# A minibinder against a mycobacterial WXG100 protein

The starting design, a 68-residue helical minibinder, lay with its third and fourth helices against a WXG100 family type VII secretion target from Mycobacteriaceae. All structures and binding effects described here were computed, not measured.

Target: MTLIMDPDQVTGVTNEIDNHRQEIFNLMSKYKSSNLASDAFWKGKSQAQNVQTATDITMKQAKIDSVAQSIVHQLRNTVTSWQNEDAQHAAQQAGIAG

Starting design: LVEELIELVATVKDEEKRREIIREIAKSPEFQEKALDRLFDVAEEAKDPLVVKIALSSIVFLLKIINN

Modelled complex:
């Protein structure tokens, strides 16, 4: 019987999420720098509008970082718990047999 | 419109199809900001790790297009 995700798939998805989180941080920093330097970005916008946009992006970036870290932490703990229970079960069986 | 396309991205399993949708959105600077904002919301709201992965992967791809 096949699970929707096995432990290897969960670990892979978890690592991808963590990698994407870090990549997004770097890409968003570049996005903000490039757009703030562009004449096209500043044209037609007030300074107040530019500050609000940068603040909104920064807040959303921080929220995503926090959510992704929490999910990564939970998934890694779940996989670790599976591995620890398997190891404990095997050790108990070996001790009983011994 | 853009929100509907982003909801589709979050449900499509084929990465190549997701990239095509994102490329179409990225053609318009107006849609770029809306799509990015909606993708962030999808990632924050999702309970399924696969949906989170897809949303974050989509954000990475969109930002690479925008920054490129």
């Amino acid at each position: 019987m096949t699970l929707i995700m096995d432990p290897d798939q969960v670990t892979g998805v978890t690592n991808e999420i963590d990698n994407h989180r870090q990549e997004i941080f770097n890409l968003m920093s570049k996005y903000k720098s490039s757009n703030l330097a562009s004449d096209a970005f500043w044209k037609g916008k007030s300074q107040a509008q530019n500050v609000q946009t940068a603040t909104d992006i920064t807040m959303k970036q921080a929220k995503i970082d926090s959510v992704a870290q929490s999910i990564v932490h939970q998934l890694r703990n779940t996989v670790t718990s599976w591995q620890n229970e398997d190891a404990q079960h095997a050790a108990q069986q070996a001790g009983i047999a011994g | 419109l853009v929100e509907e396309l982003i909801e589709l991205v979050a449900t499509v399993k084929d990465e190549e199809k997701r990239r095509e949708i994102i490329r179409e959105i990225a053609k318009s600077p107006e849609f770029q900001e809306k799509a990015l904002d909606r993708l962030f919301d999808v990632a924050e709201e999702a309970k399924d790790p696969l949906v989170v992965k897809i949303a974050l992967s989509s954000i990475v791809f969109l930002l690479k297009i925008i920054n490129n």

Binder helix 4 ran along the target from Met5 and Val13, past His20 and Ile24, to Tyr31, making mostly nonpolar contacts. On helix 3, Phe40 met target Ile64, while Asp37 and Asp41 formed salt bridges with target Lys60. Each round applied swaps to the best binder so far, the working design, and was compared with it.

## Helix 4 and its neighbours on helix 3

Round 1 introduced A43Y/L63F, and predicted affinity fell sharply. Binder Ala43 had only grazed target Ile64, while Leu63 had nestled against target Leu27, Met28 and Tyr31. The variant could not be placed reliably; either aromatic ring may have been too bulky.

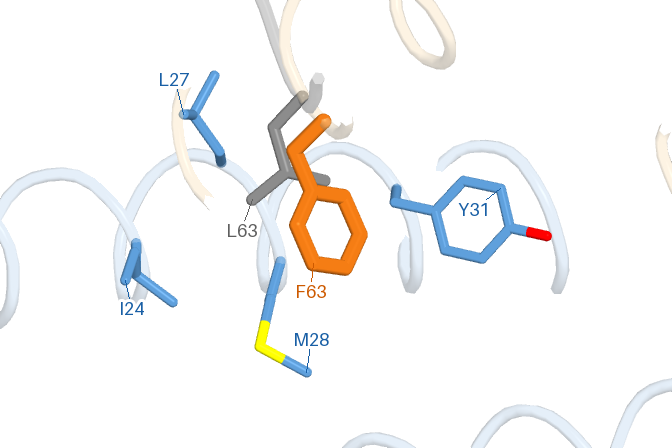
L63F beside target Leu27, Met28 and Tyr31, with the old side chain gray, the new one orange and target residues blue. In every panel, a dashed line is a polar contact in that particular model; the text follows the consensus of the predictions, so the two can differ.

In round 2, K53S/L56I/N67K made the modelled interaction much weaker, with no dependable binding geometry. Binder Lys53 and Leu56 had covered the target from Val13 to Ile24, and Asn67 had hydrogen-bonded to the backbone of target Leu27. Shortening, branching or lengthening these side chains could each have spoiled the fit.

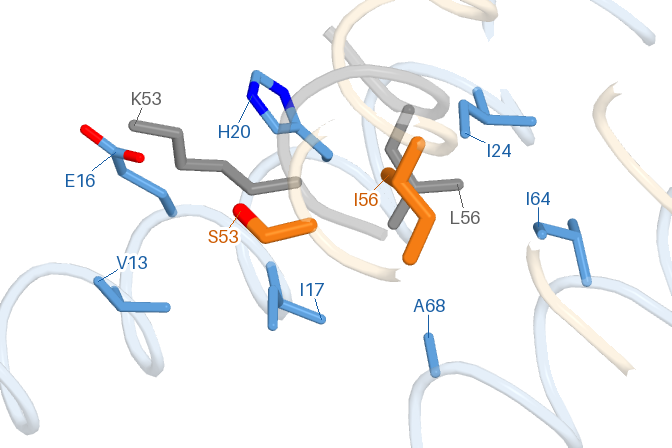
L56I and K53S near target Val13, Glu16, Ile17, His20 and Ile24.

S57K/L63K, in round 3, was predicted to be severely damaging, and the pose was again uncertain. Binder Ser57 had touched target His20. Lys63 brought a charge to the position facing target Leu27 and Met28, where burying it would probably be costly.

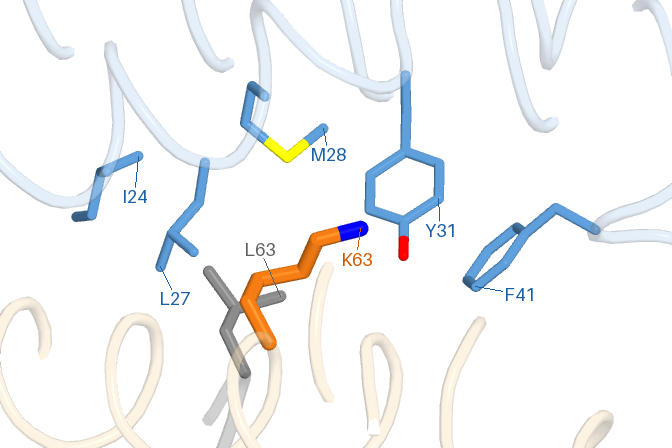
L63K beside target Leu27, Met28 and Tyr31.

With L5Y/D37N/S57K in round 4, predicted affinity rose, and this became the working design. Binder Asn37 replaced the salt bridge to target Lys60 with a hydrogen bond, Lys57 stayed against target His20, and Tyr5 lay outside the interface. No swap could be credited individually, but the presence of S57K here pointed to L63K as the problem in round 3.

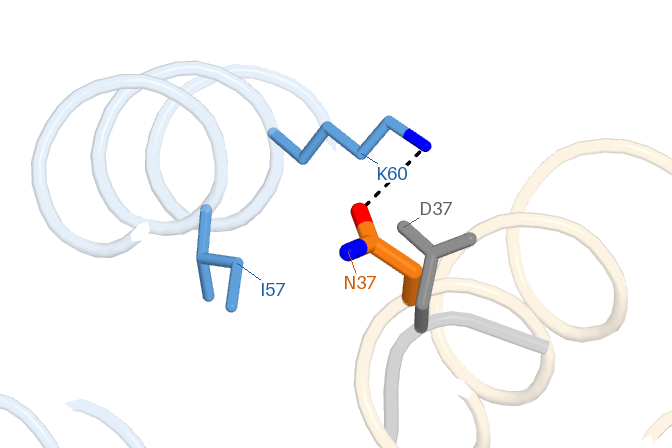
D37N near target Ile57 and Lys60.

Round 5 tested K53L/V60T, which left predicted affinity essentially unchanged and was not kept. Binder Leu53 lost the lysine's salt bridge to target Glu16, but Lys57 took it over. Thr60 hydrogen-bonded to target His20 while giving up valine's contacts with Ile24 and Leu27, so gains and losses may have cancelled.

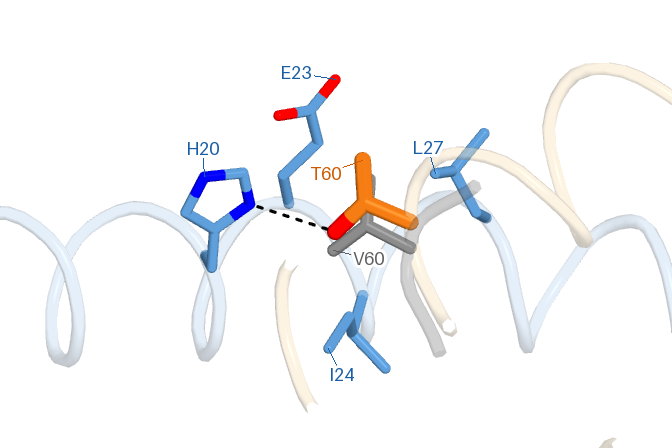
V60T among target His20, Glu23, Ile24 and Leu27.

Predicted affinity was lower after L56A/L63D in round 6. Binder Ala56 no longer reached target Ile17. Asp63 left target Met28, forming a salt bridge with Lys30 and a hydrogen bond with Tyr31. The pose shifted, and binder Phe40 lost target Ile24 and Ile64. The new polar bonds apparently did not make up for the lost hydrophobic contact.

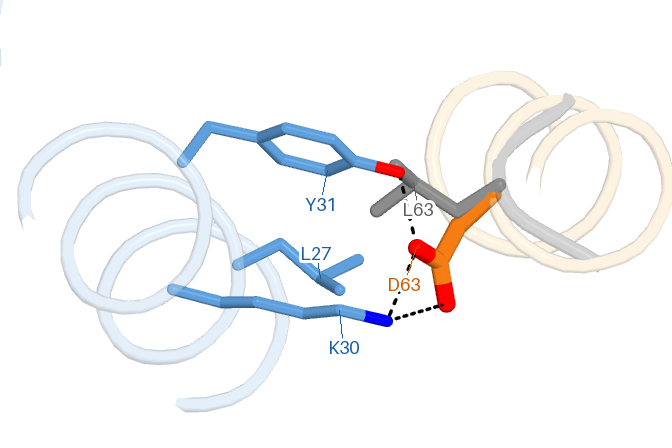
L63D near target Leu27, Lys30 and Tyr31, with the old binder laid onto the new pose.

## The start and middle of helix 4

Round 7 brought L1S/P49M, and the modelled interaction got stronger. Binder Pro49 had touched only target Leu75, whereas the longer, flexible methionine also reached Met5, Val10 and Val13. Position 1 made no lasting target contact, so filling this hydrophobic patch was the likelier cause, although it was not isolated. Both swaps entered the working design.

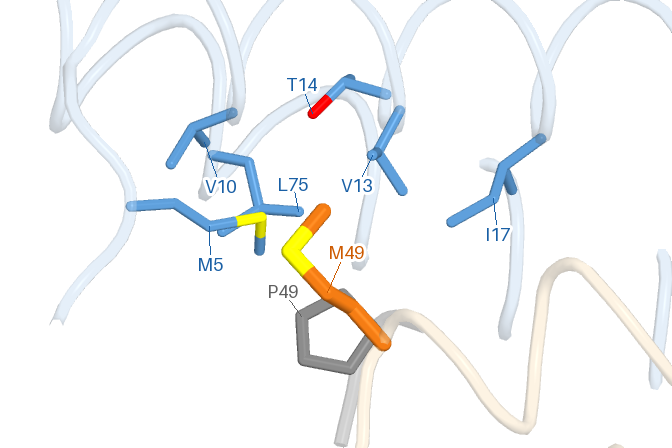
P49M among target Met5, Val10, Val13 and Leu75.

In round 8, L50M/L56S/K57R lowered predicted affinity. Binder Met50 kept target Val13 but lost Met5. Ser56 and the backbone of Arg57 hydrogen-bonded to target His20, but the small serine abandoned Ile17 and Ile24. As in round 6, shrinking Leu56 may have left hydrophobic surface uncovered.

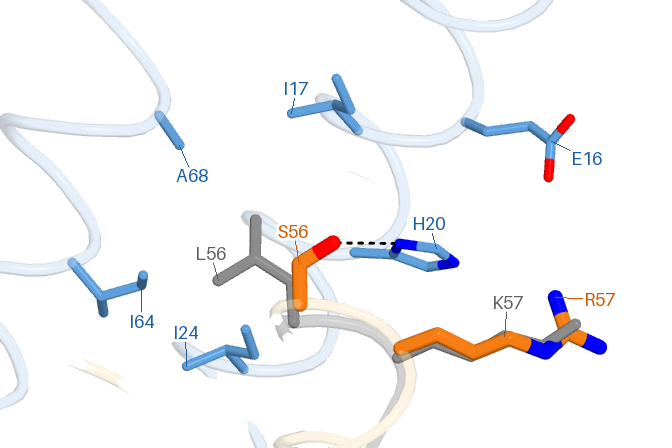
L56S and K57R near target Glu16, Ile17, His20 and Ile24.

P29S/K53L/V60T was predicted to be tolerated in round 9, with no clear gain, and was set aside. Binder Ser29 lay away from the target, and Leu53 retained the lysine's contacts with target Val13, Glu16 and Ile17. Binder Thr60 again bonded to target His20, and Lys57 again paired with target Glu16.

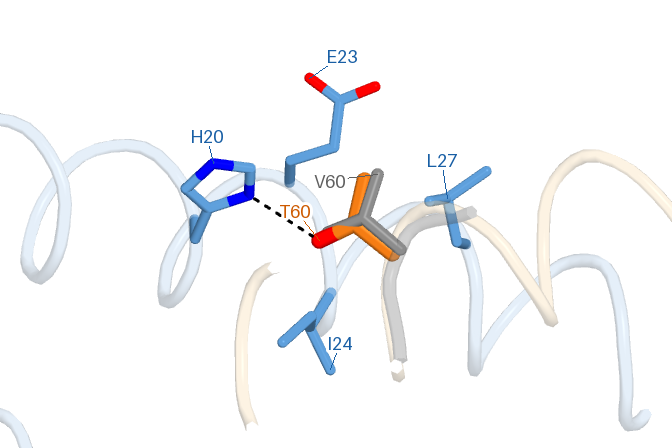
V60T beside target His20, Glu23, Ile24 and Leu27.

## Along helix 4 toward target Tyr31

Round 10 combined L50E/K57L/N67Y, and predicted affinity dropped steeply. Binder Glu50 put a charge where leucine had met target Met5 and Val13, and scarcely reached the latter. Leu57 stayed against target His20. Tyr67 met target Tyr31 and Leu36 but lost the hydrogen bond to the Leu27 backbone. Binder Leu36 and Leu63 also parted from target Tyr31, suggesting that the new ring disturbed this patch.

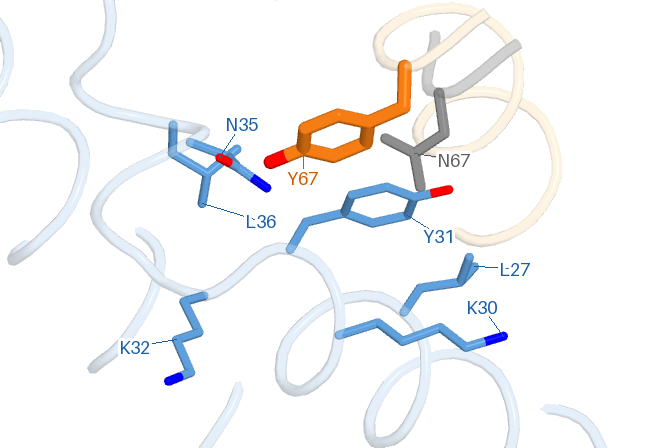
N67Y near target Leu27, Lys30, Tyr31 and Leu36.

For E30K/V60T in round 11, predicted affinity held level and the working design stood. Binder position 30 had no persistent target contact with either charge. Thr60 touched target Glu23 and Leu27 without bonding to His20, so that bond was not a constant feature of threonine here.

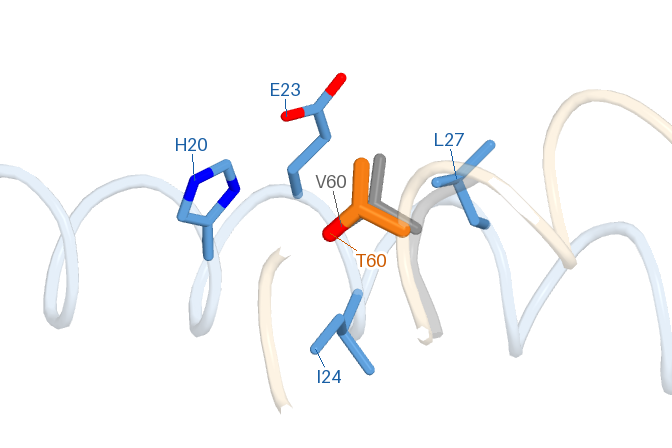
V60T near target His20, Glu23, Ile24 and Leu27.

The modelled interaction became far weaker with V60Y/I66M in round 12. Binder Tyr60 kept target Glu23 and Leu27 but lost His20 and Ile24. Met66 touched target Tyr31 as isoleucine had, while binder Leu36 and Leu63 lost it. Since the valine-sized threonine was tolerated, tyrosine was plausibly too large, though I66M may have contributed.

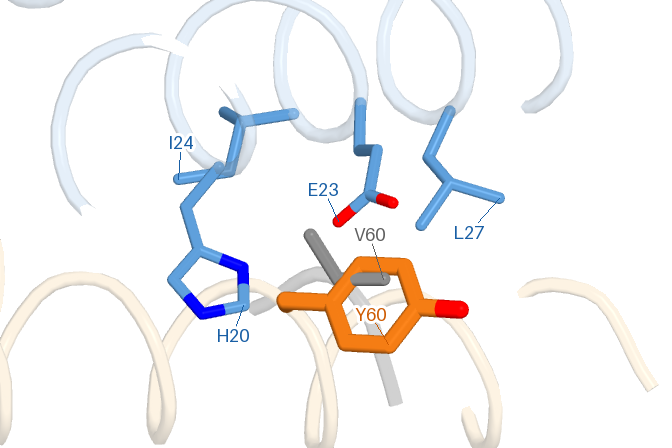
V60Y among target His20, Glu23, Ile24 and Leu27.

In round 13, F31S/K53L/V60T was predicted to be advantageous and became the working design. Binder Leu53 and Thr60 made the same contacts as in round 9, and Lys57 paired with target Glu16. Binder Leu56 gained target Ile64, while helix 3 lost salt bridges to target Lys60 and Lys63. Because K53L/V60T had been neutral before, F31S may have made the difference. Neither Phe31 nor Ser31 engaged the target, however, so the contacts did not explain the gain.

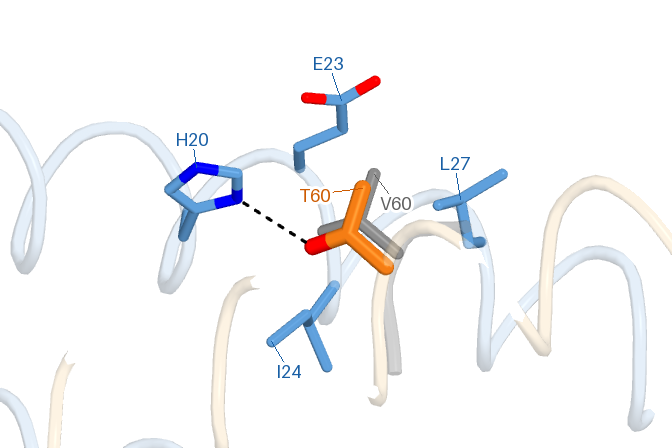
V60T against target His20, Glu23, Ile24 and Leu27.

## Helix 3 and the target's Lys63–Val67 surface

Predicted affinity fell with L36A/E44D in round 14. Binder Ala36 lost the leucine's contact with target Tyr31. The shorter Asp44 formed a salt bridge with target Lys63 and touched Ile64, but left Val67. Binder Phe40 also lost target Met28, and Leu63 lost Tyr31, suggesting a looser hydrophobic cluster.

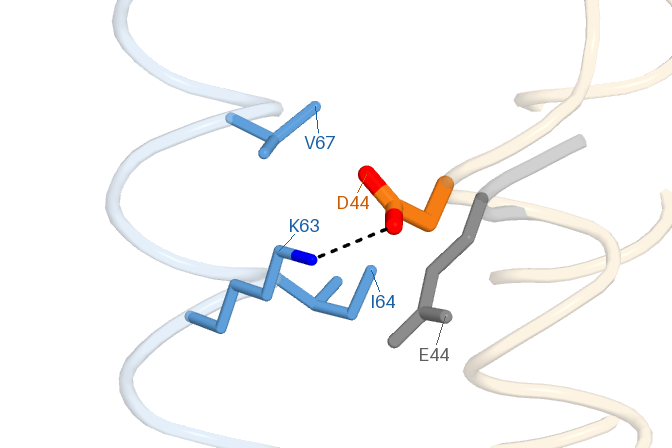
E44D near target Lys63, Ile64 and Val67.

Round 15, A43L/V52A, made little difference to the modelled interaction and was not carried forward. Binder Leu43 rested on target Ile64 and Val67, which alanine had only brushed, while Ala52 largely withdrew from target Ile71. Bulk added at one site may have offset bulk removed at the other.

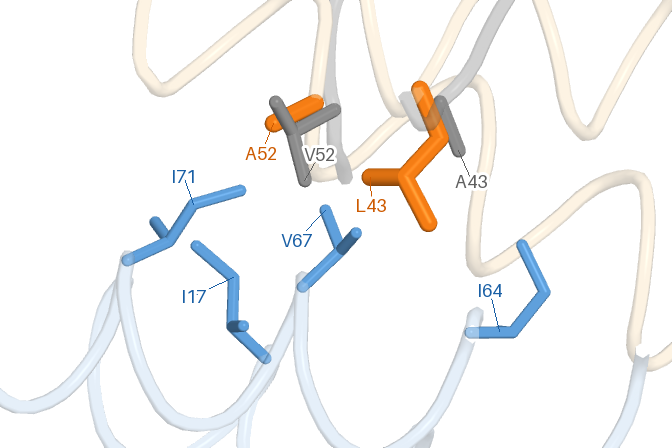
A43L and V52A near target Ile17, Ile64, Val67 and Ile71.

E44W/L50V, in round 16, weakened the modelled interaction. Binder Trp44 added target Ile64 to the glutamate's contacts with Lys63 and Val67, but the shorter Val50 no longer reached target Val13. Binder Met49 also lost target Val10, and Leu56 lost Ile64. The ring may have crowded the interface, or valine may have left a gap.

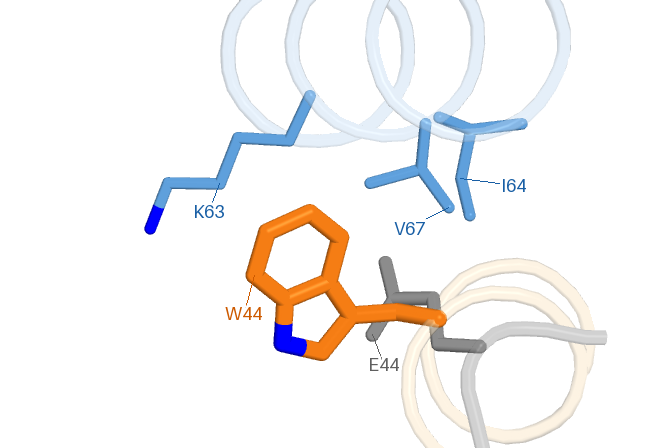
E44W beside target Lys63, Ile64 and Val67.

## The complete interface

The best design came from round 13 and carried L1S/L5Y/F31S/D37N/P49M/K53L/S57K/V60T. Its predicted affinity was far higher than that of the starting design, and its interface was modelled with confidence.

Final design: SVEEYIELVATVKDEEKRREIIREIAKSPESQEKALNRLFDVAEEAKDMLVVLIALKSITFLLKIINN

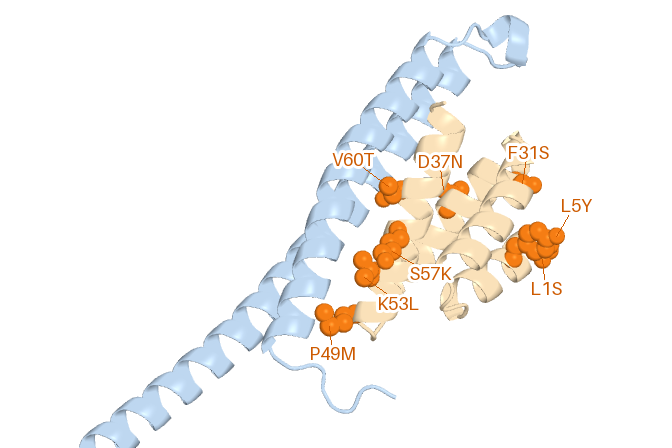
The final complex, with the target pale blue, the binder pale orange and side chains that differ from the start as orange spheres.

The predictions favored a well-fitted hydrophobic stripe on the binder: Met49 and Leu50 near target Val13, Leu56 against Ile17 and Ile24, and Leu36, Phe40 and Leu63 around the target's Met28–Tyr31 patch. Position 53 accepted leucine or lysine, and position 60 valine or threonine. Along the polar edge, the favored design paired binder Lys57 and Lys64 with target Glu16 and Glu23, and bonded Asn67 to the target's Leu27 backbone.

Since swaps were tested in groups, the warnings remain inferences. The predictions argued against shrinking binder Leu36 or Leu56, replacing Leu50 or Asn67, placing a charge at 63, or adding aromatic bulk at 43, 44, 60 or 63. New polar bonds generally did not compensate for lost hydrophobic contact.